Scientist: The target is a universal stress protein from Paenibacillaceae: MNYHHILAAYDGSKASEKALTHAVKIVGSHPGSRLTVAHVVTRLPYSLAGYGLVLTDGIQEKIQEYENTLLQQMTDKIESLPYASIAVLKGNAATAILEHATENNCDLIIIGNRGLGPIREWMLGSVSHEVVQQAKIPVLIIK

The starting binder is a nanobody, numbered sequentially rather than by an antibody scheme: EVQLVESGGGVVQPGGSLRLSCVASRIDYSLETMAWYRQTPGNQRDWLATISIFGSTGYADSVKGRFTVSRDNAKNTVYLQMNSLRPEDTALYYCRDRNRFYWGQGTLVTVSS

The predicted pose of the binder on its target:
């Protein structure tokens, strides 16, 4: 079974780290395959502006540091892969992932089962659930 | 067809500074996640820094603290500020579109007395 363009969703969670590691292994064993590592940014000023909140002080700095850490982690894993790319998207996470996959003719989405504690690790997080419900291509969920 | 255009290279003394710029050849092409690389003759391109459209950044250990990647979205331009330059920083510098695999043509930086 060959996939030509895999989209791996990444948010820094343990499940998303496993998902990215798995996606890298698949791409590395199939010459000509492409990988997009997609992260949907929670732009706190944009999201909170919708709720009428104002960001002050060091909160915006902490969000930027977190996003820097994620970008560093993504880059460290994939910069040596000749056919890997990074997409930093905005908006609703599931919608952004699905639209990007369609626009770029991805044929597999790999995503973690985010939002689970140990007792509920069989349950899907809200993003993973929506991606599975709406996707028109295979979705591989990594626990 | 889109080309990325680097500029700002040149000859500088050790300890000096340069600021590189990266733009797209087409006005309707928006820069998104962009990265800087450099290459010396006979070697592969080395990653230096990456910047997302929202300003998050990552750096190679070899340039942390000396190089700063930045962007001006109103000008659709990405920059690399290079400080405390050393002779080993002499290389051809490229920008790359991390979303779409486009490379720039490169701009030469020479650090010498």
């Amino acid at each position: 079974m060959n996939y030509h363009h895999i989209l791996a969703a990444y948010d820094g969670s343990k499940a998303s780290e496993k998902a990215l590691t798995h996606a890298v292994k698949i791409v590395g064993s199939h010459p000509g395959s492409r990988l997009t590592v997609a992260h949907v940014v929670t732009r706190l000023p944009y999201s909170l502006a919708g709720y009428g909140l104002v960001l002050t002080d060091g909160i915006q700095e902490k969000i930027q540091e977190y996003e820097n850490t994620l970008l560093q982690q993504m880059t460290d894993k994939i910069e040596s892969l000749p056919y890997a790319s990074i997409a930093v998207l905005k908006g609703n996470a599931a919608t952004a992932i699905l639209e990007h996959a369609t626009e770029n003719n991805c044929d597999l989405i790999i995503i973690g089962n985010r939002g689970l504690g140990p007792i509920r690790e069989w349950m899907l997080g809200s993003v993973s659930h929506e991606v599975v419900q709406q996707a028109k291509i295979p979705v591989l969920i990594i626990k | 067809e889109v080309q990325l255009v680097e500029s700002g290279g040149g000859v500088v003394q050790p300890g000096g500074s340069l600021r590189l710029s990266c733009v797209a050849s087409r006005i309707d092409y928006s820069l998104e996640t962009m990265a800087w690389y450099r290459q010396t003759p006979g070697n592969q391109r080395d990653w230096l820094a990456t910047i997302s459209i929202f300003g998050s950044t990552g750096y190679a250990d070899s340039v942390k603290g000396r190089f700063t990647v930045s962007r001006d979205n109103a000008k659709n331009t990405v920059y690399l500020q290079m400080n405390s330059l050393r002779p080993e920083d002499t290389a051809l510098y490229y920008c790359r579109d991390r979303n779409r695999f486009y490379w720039g043509q490169g701009t030469l930086v020479t650090v010498s007395s």

Where is the site?

Colleague: It spans the target's helix from Gln64 to Ile78, the following loop, and strand residues including Ala84 to Lys90. All structures and binding effects here are model predictions, not experimental findings.

Scientist: The starting binder has no reliable pose, so its CDR2 residues Ile53 and Ser56 have no assignable partners. How would binding shift with I53Q and S56A?

Colleague: It would probably strengthen greatly, making this candidate the current lead. Gln53 hydrogen-bonds to the target's Val88 backbone, and Ala56 rests against its Glu67 and Leu71. Together they may anchor CDR2 across strand and helix.

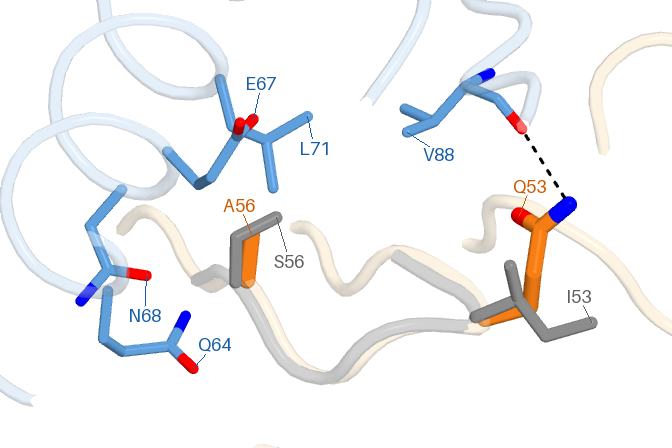
I53Q and S56A near target Glu67, Leu71 and Val88, with old side chains gray, new ones orange and target residues blue. In every panel, a dashed line is a polar contact in that particular model; only those that persist from model to model count as bonds in the text.

Scientist: In CDR2, Gly55 grazes the target's Gln64 and Asn68, and Gly58 its Leu71 and Gln72. Tell me if G55K with G58K compromises binding.

Colleague: Yes, severely, by prediction. No dependable pose remains, perhaps because long, charged side chains fit poorly so near the helix.

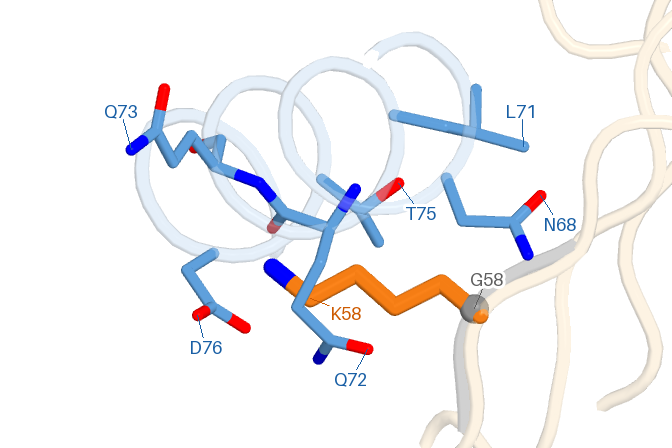
G58K laid onto the earlier pose, beside target Leu71, Gln72 and Thr75.

Scientist: Binder Ser52 lies against target Val88, and Arg96 in CDR3 hydrogen-bonds to the target's Pro82 backbone. What happens to binding in the S52Y, R96F variant?

Colleague: It likely drops sharply. The binder sits differently, with Tyr52 on target Thr75 and Ile86, and Phe96 on Tyr83. Added bulk or the lost hydrogen bond could be responsible.

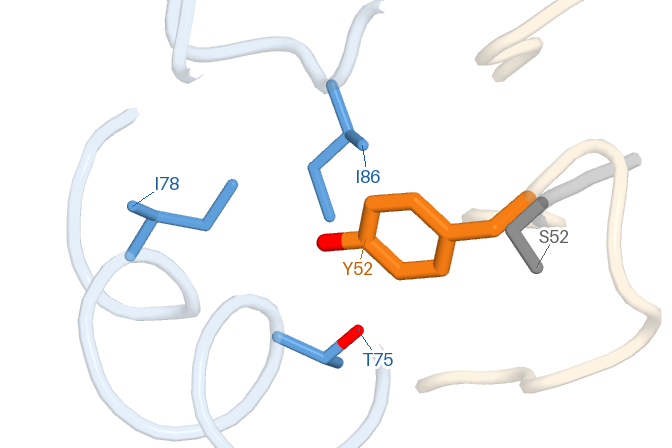
S52Y near target Thr75 and Ile86, with the old binder laid onto the new pose.

Scientist: Binder Phe54 contacts target Val41, Val88, Leu89 and Lys90, while Gly55 skims the helix. Does F54N with G55Q weaken or strengthen the association?

Colleague: It is predicted to weaken it greatly. Both new residues make only glancing contact, and Gln53 loses its backbone bond. Asparagine probably cannot replace a ring on this largely nonpolar patch, though Gln55 may contribute.

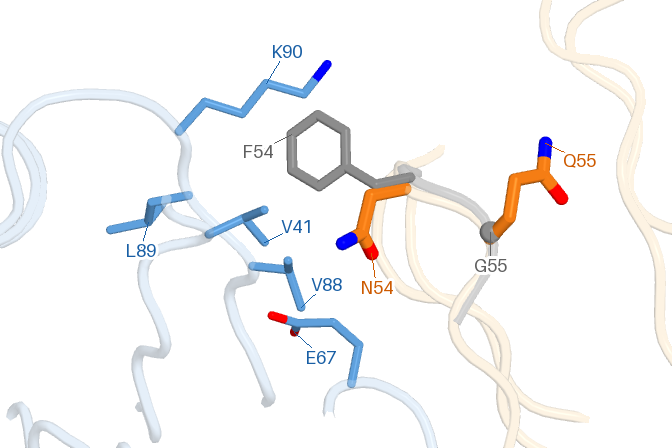
F54N and G55Q near target Val41, Val88, Leu89 and Lys90.

Scientist: Binder Gly58 only brushes target Leu71 and Gln72, and Asn99 in CDR3 hardly reaches target Asn104. How would binding shift with G58A and N99S?

Colleague: It would probably strengthen, and this becomes the current lead. Ala58 settles onto Leu71 and Gln72, plausibly filling a small gap. Ser99 makes little contact, but binder Arg98 now pairs backbones with target Ile86, and Phe101 meets target Ser85. Either substitution could be responsible.

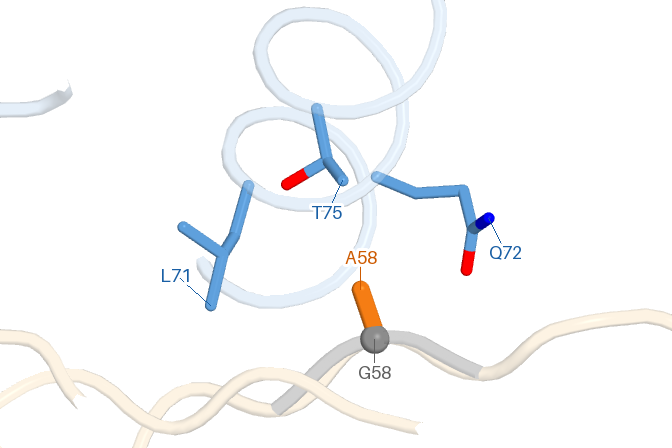
G58A beside target Leu71, Gln72 and Thr75.

Scientist: Binder Arg96 now just grazes target Ala84. Tell me if R96K compromises binding.

Colleague: No, predicted binding is intact, and the lead keeps arginine. Lysine grazes Ala84 too, while binder Ser99 gains a bond to the target's Ile86 backbone. Keeping a long, positive side chain probably disturbs little.

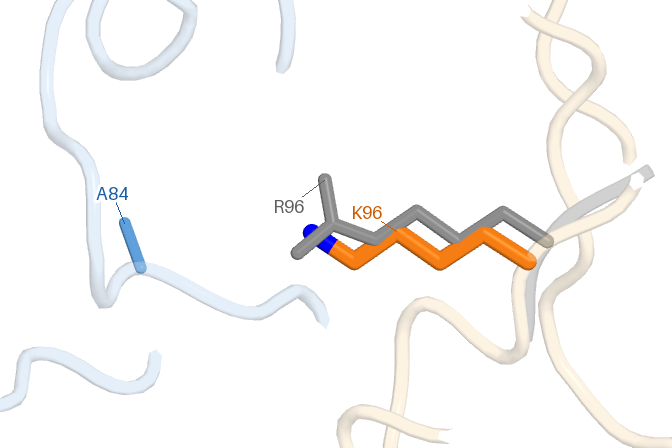
R96K beside target Ala84.

Scientist: Besides pairing with target Ile86, binder Arg98 forms a salt bridge with Glu79 and hydrogen-bonds to the Ala84 backbone. What happens to binding with R98L?

Colleague: It likely goes up, and this is now the current lead. Leu98 keeps only the backbone pairing, but binder Tyr37 and Arg96 gain bonds to the target's Glu79 backbone, and Arg96 to that of Ala84. Removing one arginine may let its neighbors reach the loop.

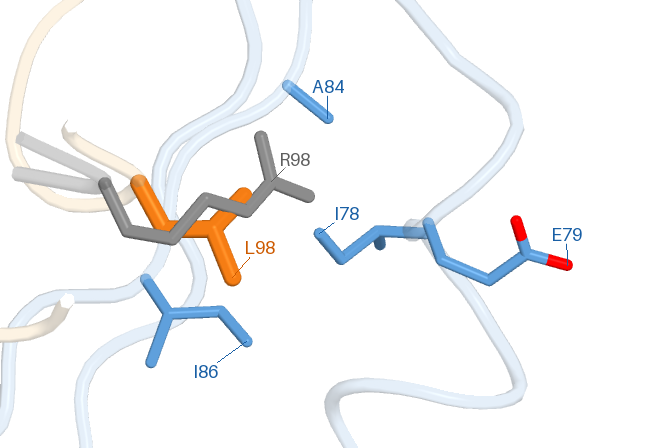
R98L near target Glu79, Ala84 and Ile86.

Scientist: Phe101 in CDR3 covers target Arg34, Tyr83, Ala84 and Ser85. Does F101G weaken or strengthen the association?

Colleague: Neither, in the prediction, so Phe101 stays. Glycine makes no lasting contact, and binder Arg96 loses its Glu79 bond, while Leu98 gains packing on target Ile86. The ring seems dispensable despite its contacts.

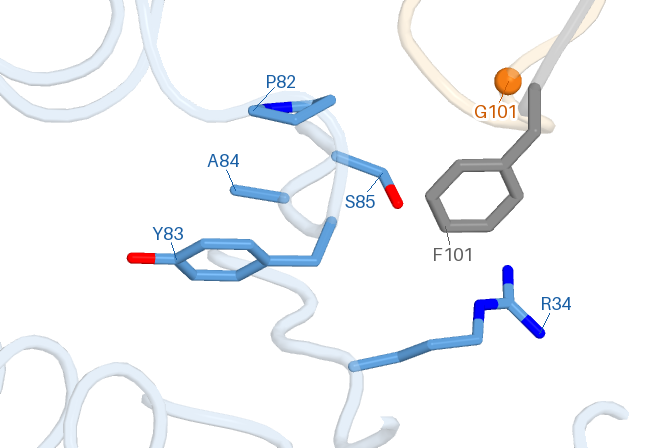
F101G near target Arg34, Tyr83, Ala84 and Ser85.

Scientist: Thr33 in CDR1 leans on target Ile86, whose backbone pairs with binder Leu98. How would binding shift with T33V and L98R?

Colleague: It would probably not shift, and the lead stands. Val33 reaches target Val88 as well. Arg98 regains its salt bridge, while Tyr37 and Arg96 lose their bonds to the target's Glu79 backbone. Valine's extra packing might offset the arginine's return, but it is untested alone.

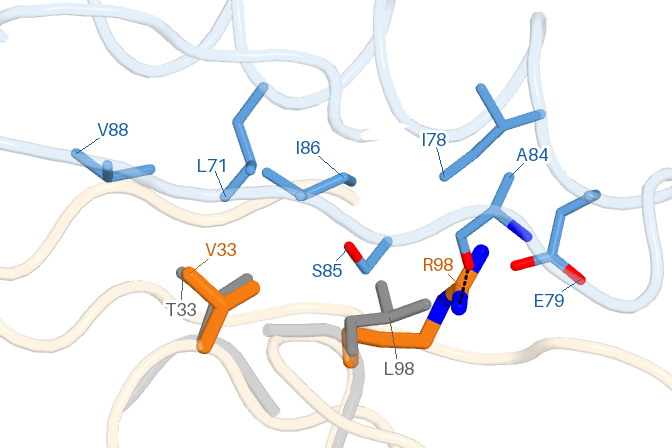
T33V and L98R near target Glu79, Ala84, Ile86 and Val88.

Scientist: Binder Gln53 bonds to the target's Val88 backbone, and Arg100 in CDR3 scarcely meets target Ser85. Tell me if Q53W with R100D compromises binding.

Colleague: Yes, it is expected to weaken. Trp53 keeps the bond and lies on Val88 and Lys90, while Asp100 stays marginal. However, binder Ser52 loses Val88 and Phe54 loses Lys90. The ring may crowd its neighbors, though the charge reversal could also matter.

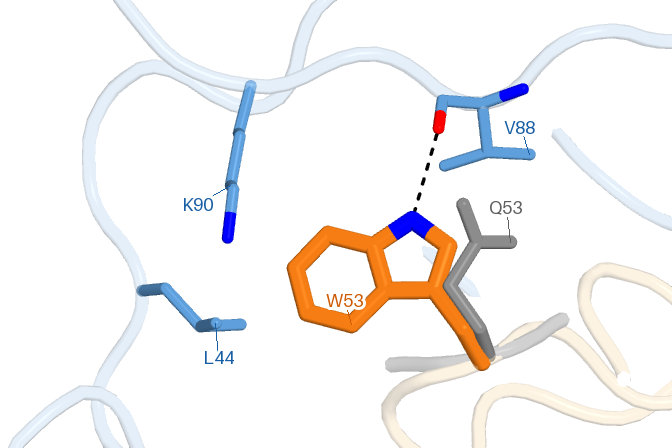
Q53W beside target Val88 and Lys90.

Scientist: Binder Gly55 skims target Gln64 and Asn68, and Ala58 rests on Leu71 and Gln72. What happens to binding with G55Y and A58L?

Colleague: It likely falls steeply, with no credible pose left. As with the lysines, one or both positions seem short of room.

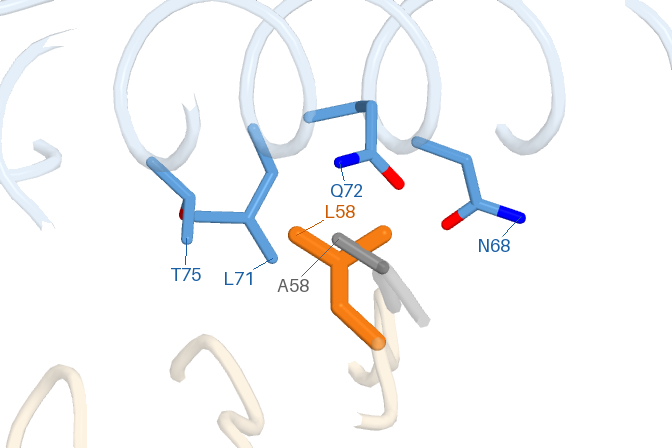
A58L near target Asn68, Leu71, Gln72 and Thr75.

Scientist: Thr50 in CDR2 sits against target Leu71. Does T50E weaken or strengthen the association?

Colleague: It weakens it greatly in the model. Glu50 keeps Leu71 and hydrogen-bonds to target Thr75, but binder Tyr37, Trp47 and Arg96 all lose contacts with target Glu79. A carboxylate probably suits this partly nonpolar, acid-flanked surface poorly.

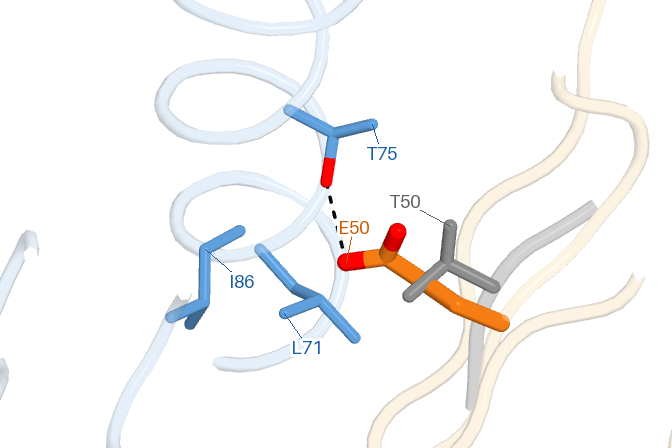
T50E near target Leu71, Thr75 and Ile86.

Scientist: Binder Ser52 tucks against target Val88. How would binding shift with S52F?

Colleague: It would likely weaken drastically. Phe52 lands on target Leu71 instead, and binder Thr50, Phe54 and Ala56 each lose packing, despite new contacts elsewhere. Together with the tyrosine candidate, this suggests a space too tight for a ring.

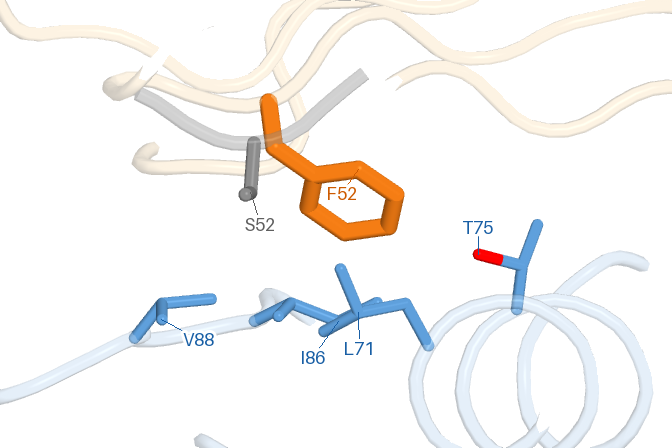
S52F among target Leu71, Thr75, Ile86 and Val88.

Scientist: Binder Phe101 still covers target Arg34 and Tyr83 through Ser85. Tell me if F101Q compromises binding.

Colleague: No, computed binding is about the same, and the lead is unchanged. Gln101 hydrogen-bonds to target Ser85 and the Ala84 backbone. With glycine also tolerated, this position appears permissive.

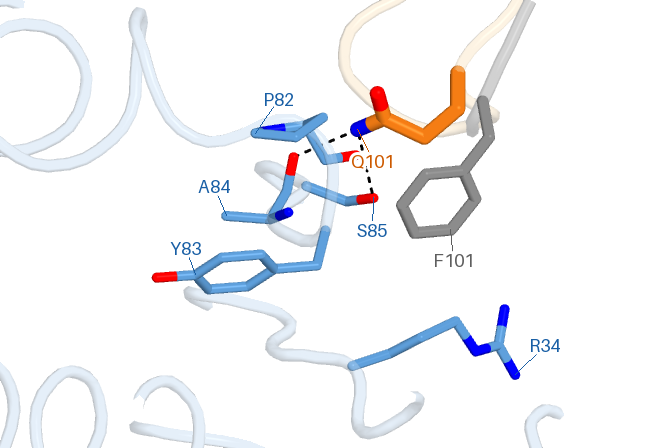
F101Q near target Arg34, Tyr83, Ala84 and Ser85.

Scientist: Binder Phe54 lies on target Val41, Val88 and Lys90, and Ala58 on Leu71 and Gln72. What happens to binding with F54Y and A58K?

Colleague: It likely plummets. Lys58 forms salt bridges with target Asp76 and Glu79, but Tyr54 merely brushes Gln64 and Asn68, and binder Ser52 and Gln53 lose Val88. Either substitution may pull CDR2 off the strand, a loss the charge pairs apparently cannot repay.

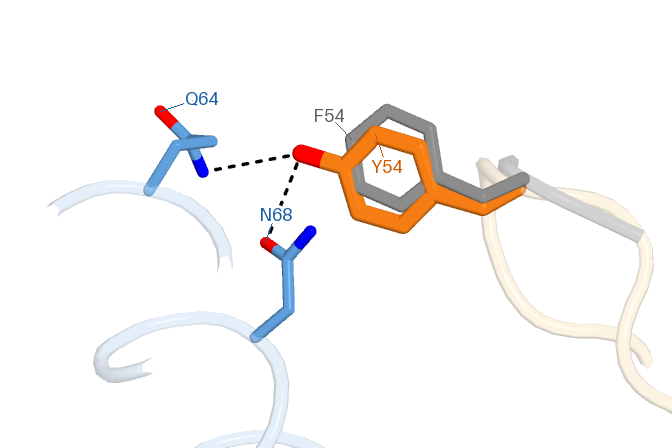
F54Y near target Gln64 and Asn68, with the old binder laid onto the new pose.

Scientist: Phe54 has those same partners, and binder Arg96 bonds to the backbone of target Glu79, Leu81 and Ala84. Does F54A with R96Q weaken or strengthen the association?

Colleague: It is predicted to weaken it severely. The binder moves, putting Ala54 by target Glu79 and Gln96 by Asn68. Removing a nonpolar anchor and a loop-binding arginine together probably leaves too little to hold the pose.

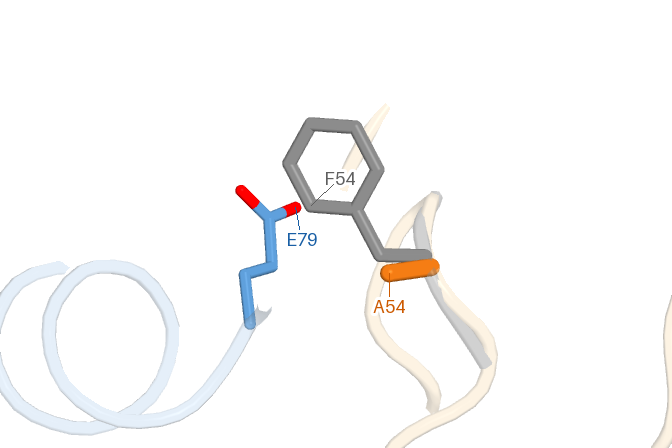
F54A near target Glu79, with the old binder laid onto the new pose.

Scientist: Binder Leu98 pairs backbones with target Ile86. How would binding shift with L98H?

Colleague: It would likely weaken. His98 keeps the pairing and adds contacts with target Ser85 and Ile86, but binder Tyr37, Trp47 and Arg96 lose contacts with Glu79. As with arginine here, local gains seem to cost the neighbors their hold on the loop.

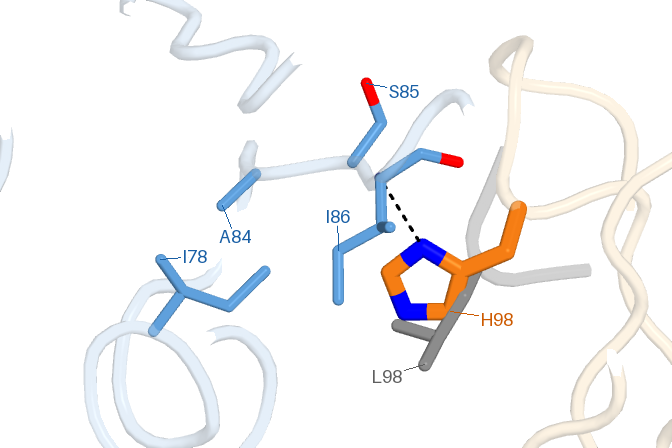
L98H near target Ala84, Ser85 and Ile86.

Scientist: Binder Gln53 bonds to the target's Val88 backbone, and the backbone of Thr57 in CDR2 bonds to target Asn68. Tell me if Q53Y with T57H compromises binding.

Colleague: Yes, predicted binding declines. His57 adds contacts with Asn68, but Tyr53 trades the hydrogen bond for packing on Val88 and Lys90. Binder Phe54 loses Lys90, as it does with Trp53, hinting again at crowding, though His57 may share responsibility.

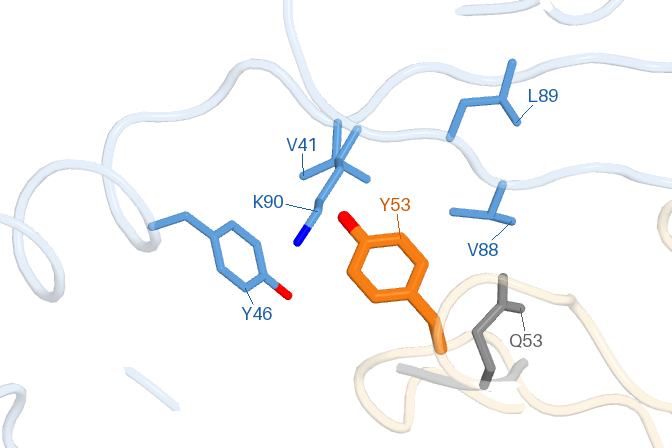
Q53Y near target Val88, Leu89 and Lys90.

Scientist: Which design is best overall?

Colleague: The lead carrying I53Q, S56A, G58A, R98L and N99S, with a confidently modelled interface and far better predicted binding than the start: EVQLVESGGGVVQPGGSLRLSCVASRIDYSLETMAWYRQTPGNQRDWLATISQFGATAYADSVKGRFTVSRDNAKNTVYLQMNSLRPEDTALYYCRDLSRFYWGQGTLVTVSS

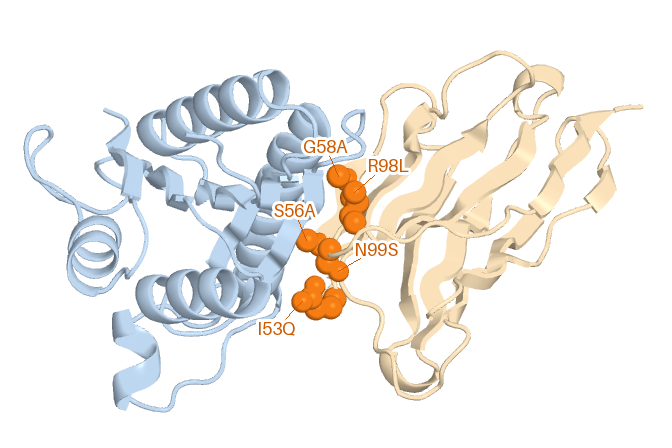
The final complex, with the target pale blue, the binder pale orange and side chains that differ from the start as orange spheres.

Scientist: What does this target want from a binder?

Colleague: The predictions favor a CDR2 that fits closely across helix and strand. Binder Phe54 covers target Val41, Val88 and Lys90, Gln53 bonds to the Val88 backbone, and compact Thr50, Ser52, Gly55, Ala56 and Ala58 leave room for the target. In CDR3, they favor leucine at 98, pairing backbones with target Ile86, and a long, positive residue at 96, which joins framework Tyr37 and Trp47 at the target's Glu79 loop. Position 101 is forgiving.

They disfavor an acid at 50, a ring at 52 and histidine at 98. From combined substitutions only, they also discourage rings at 53, replacing Phe54, and large residues at 55 or 58. Above all, avoid adding a local contact that costs the binder its hold on the target's Val88 or Glu79.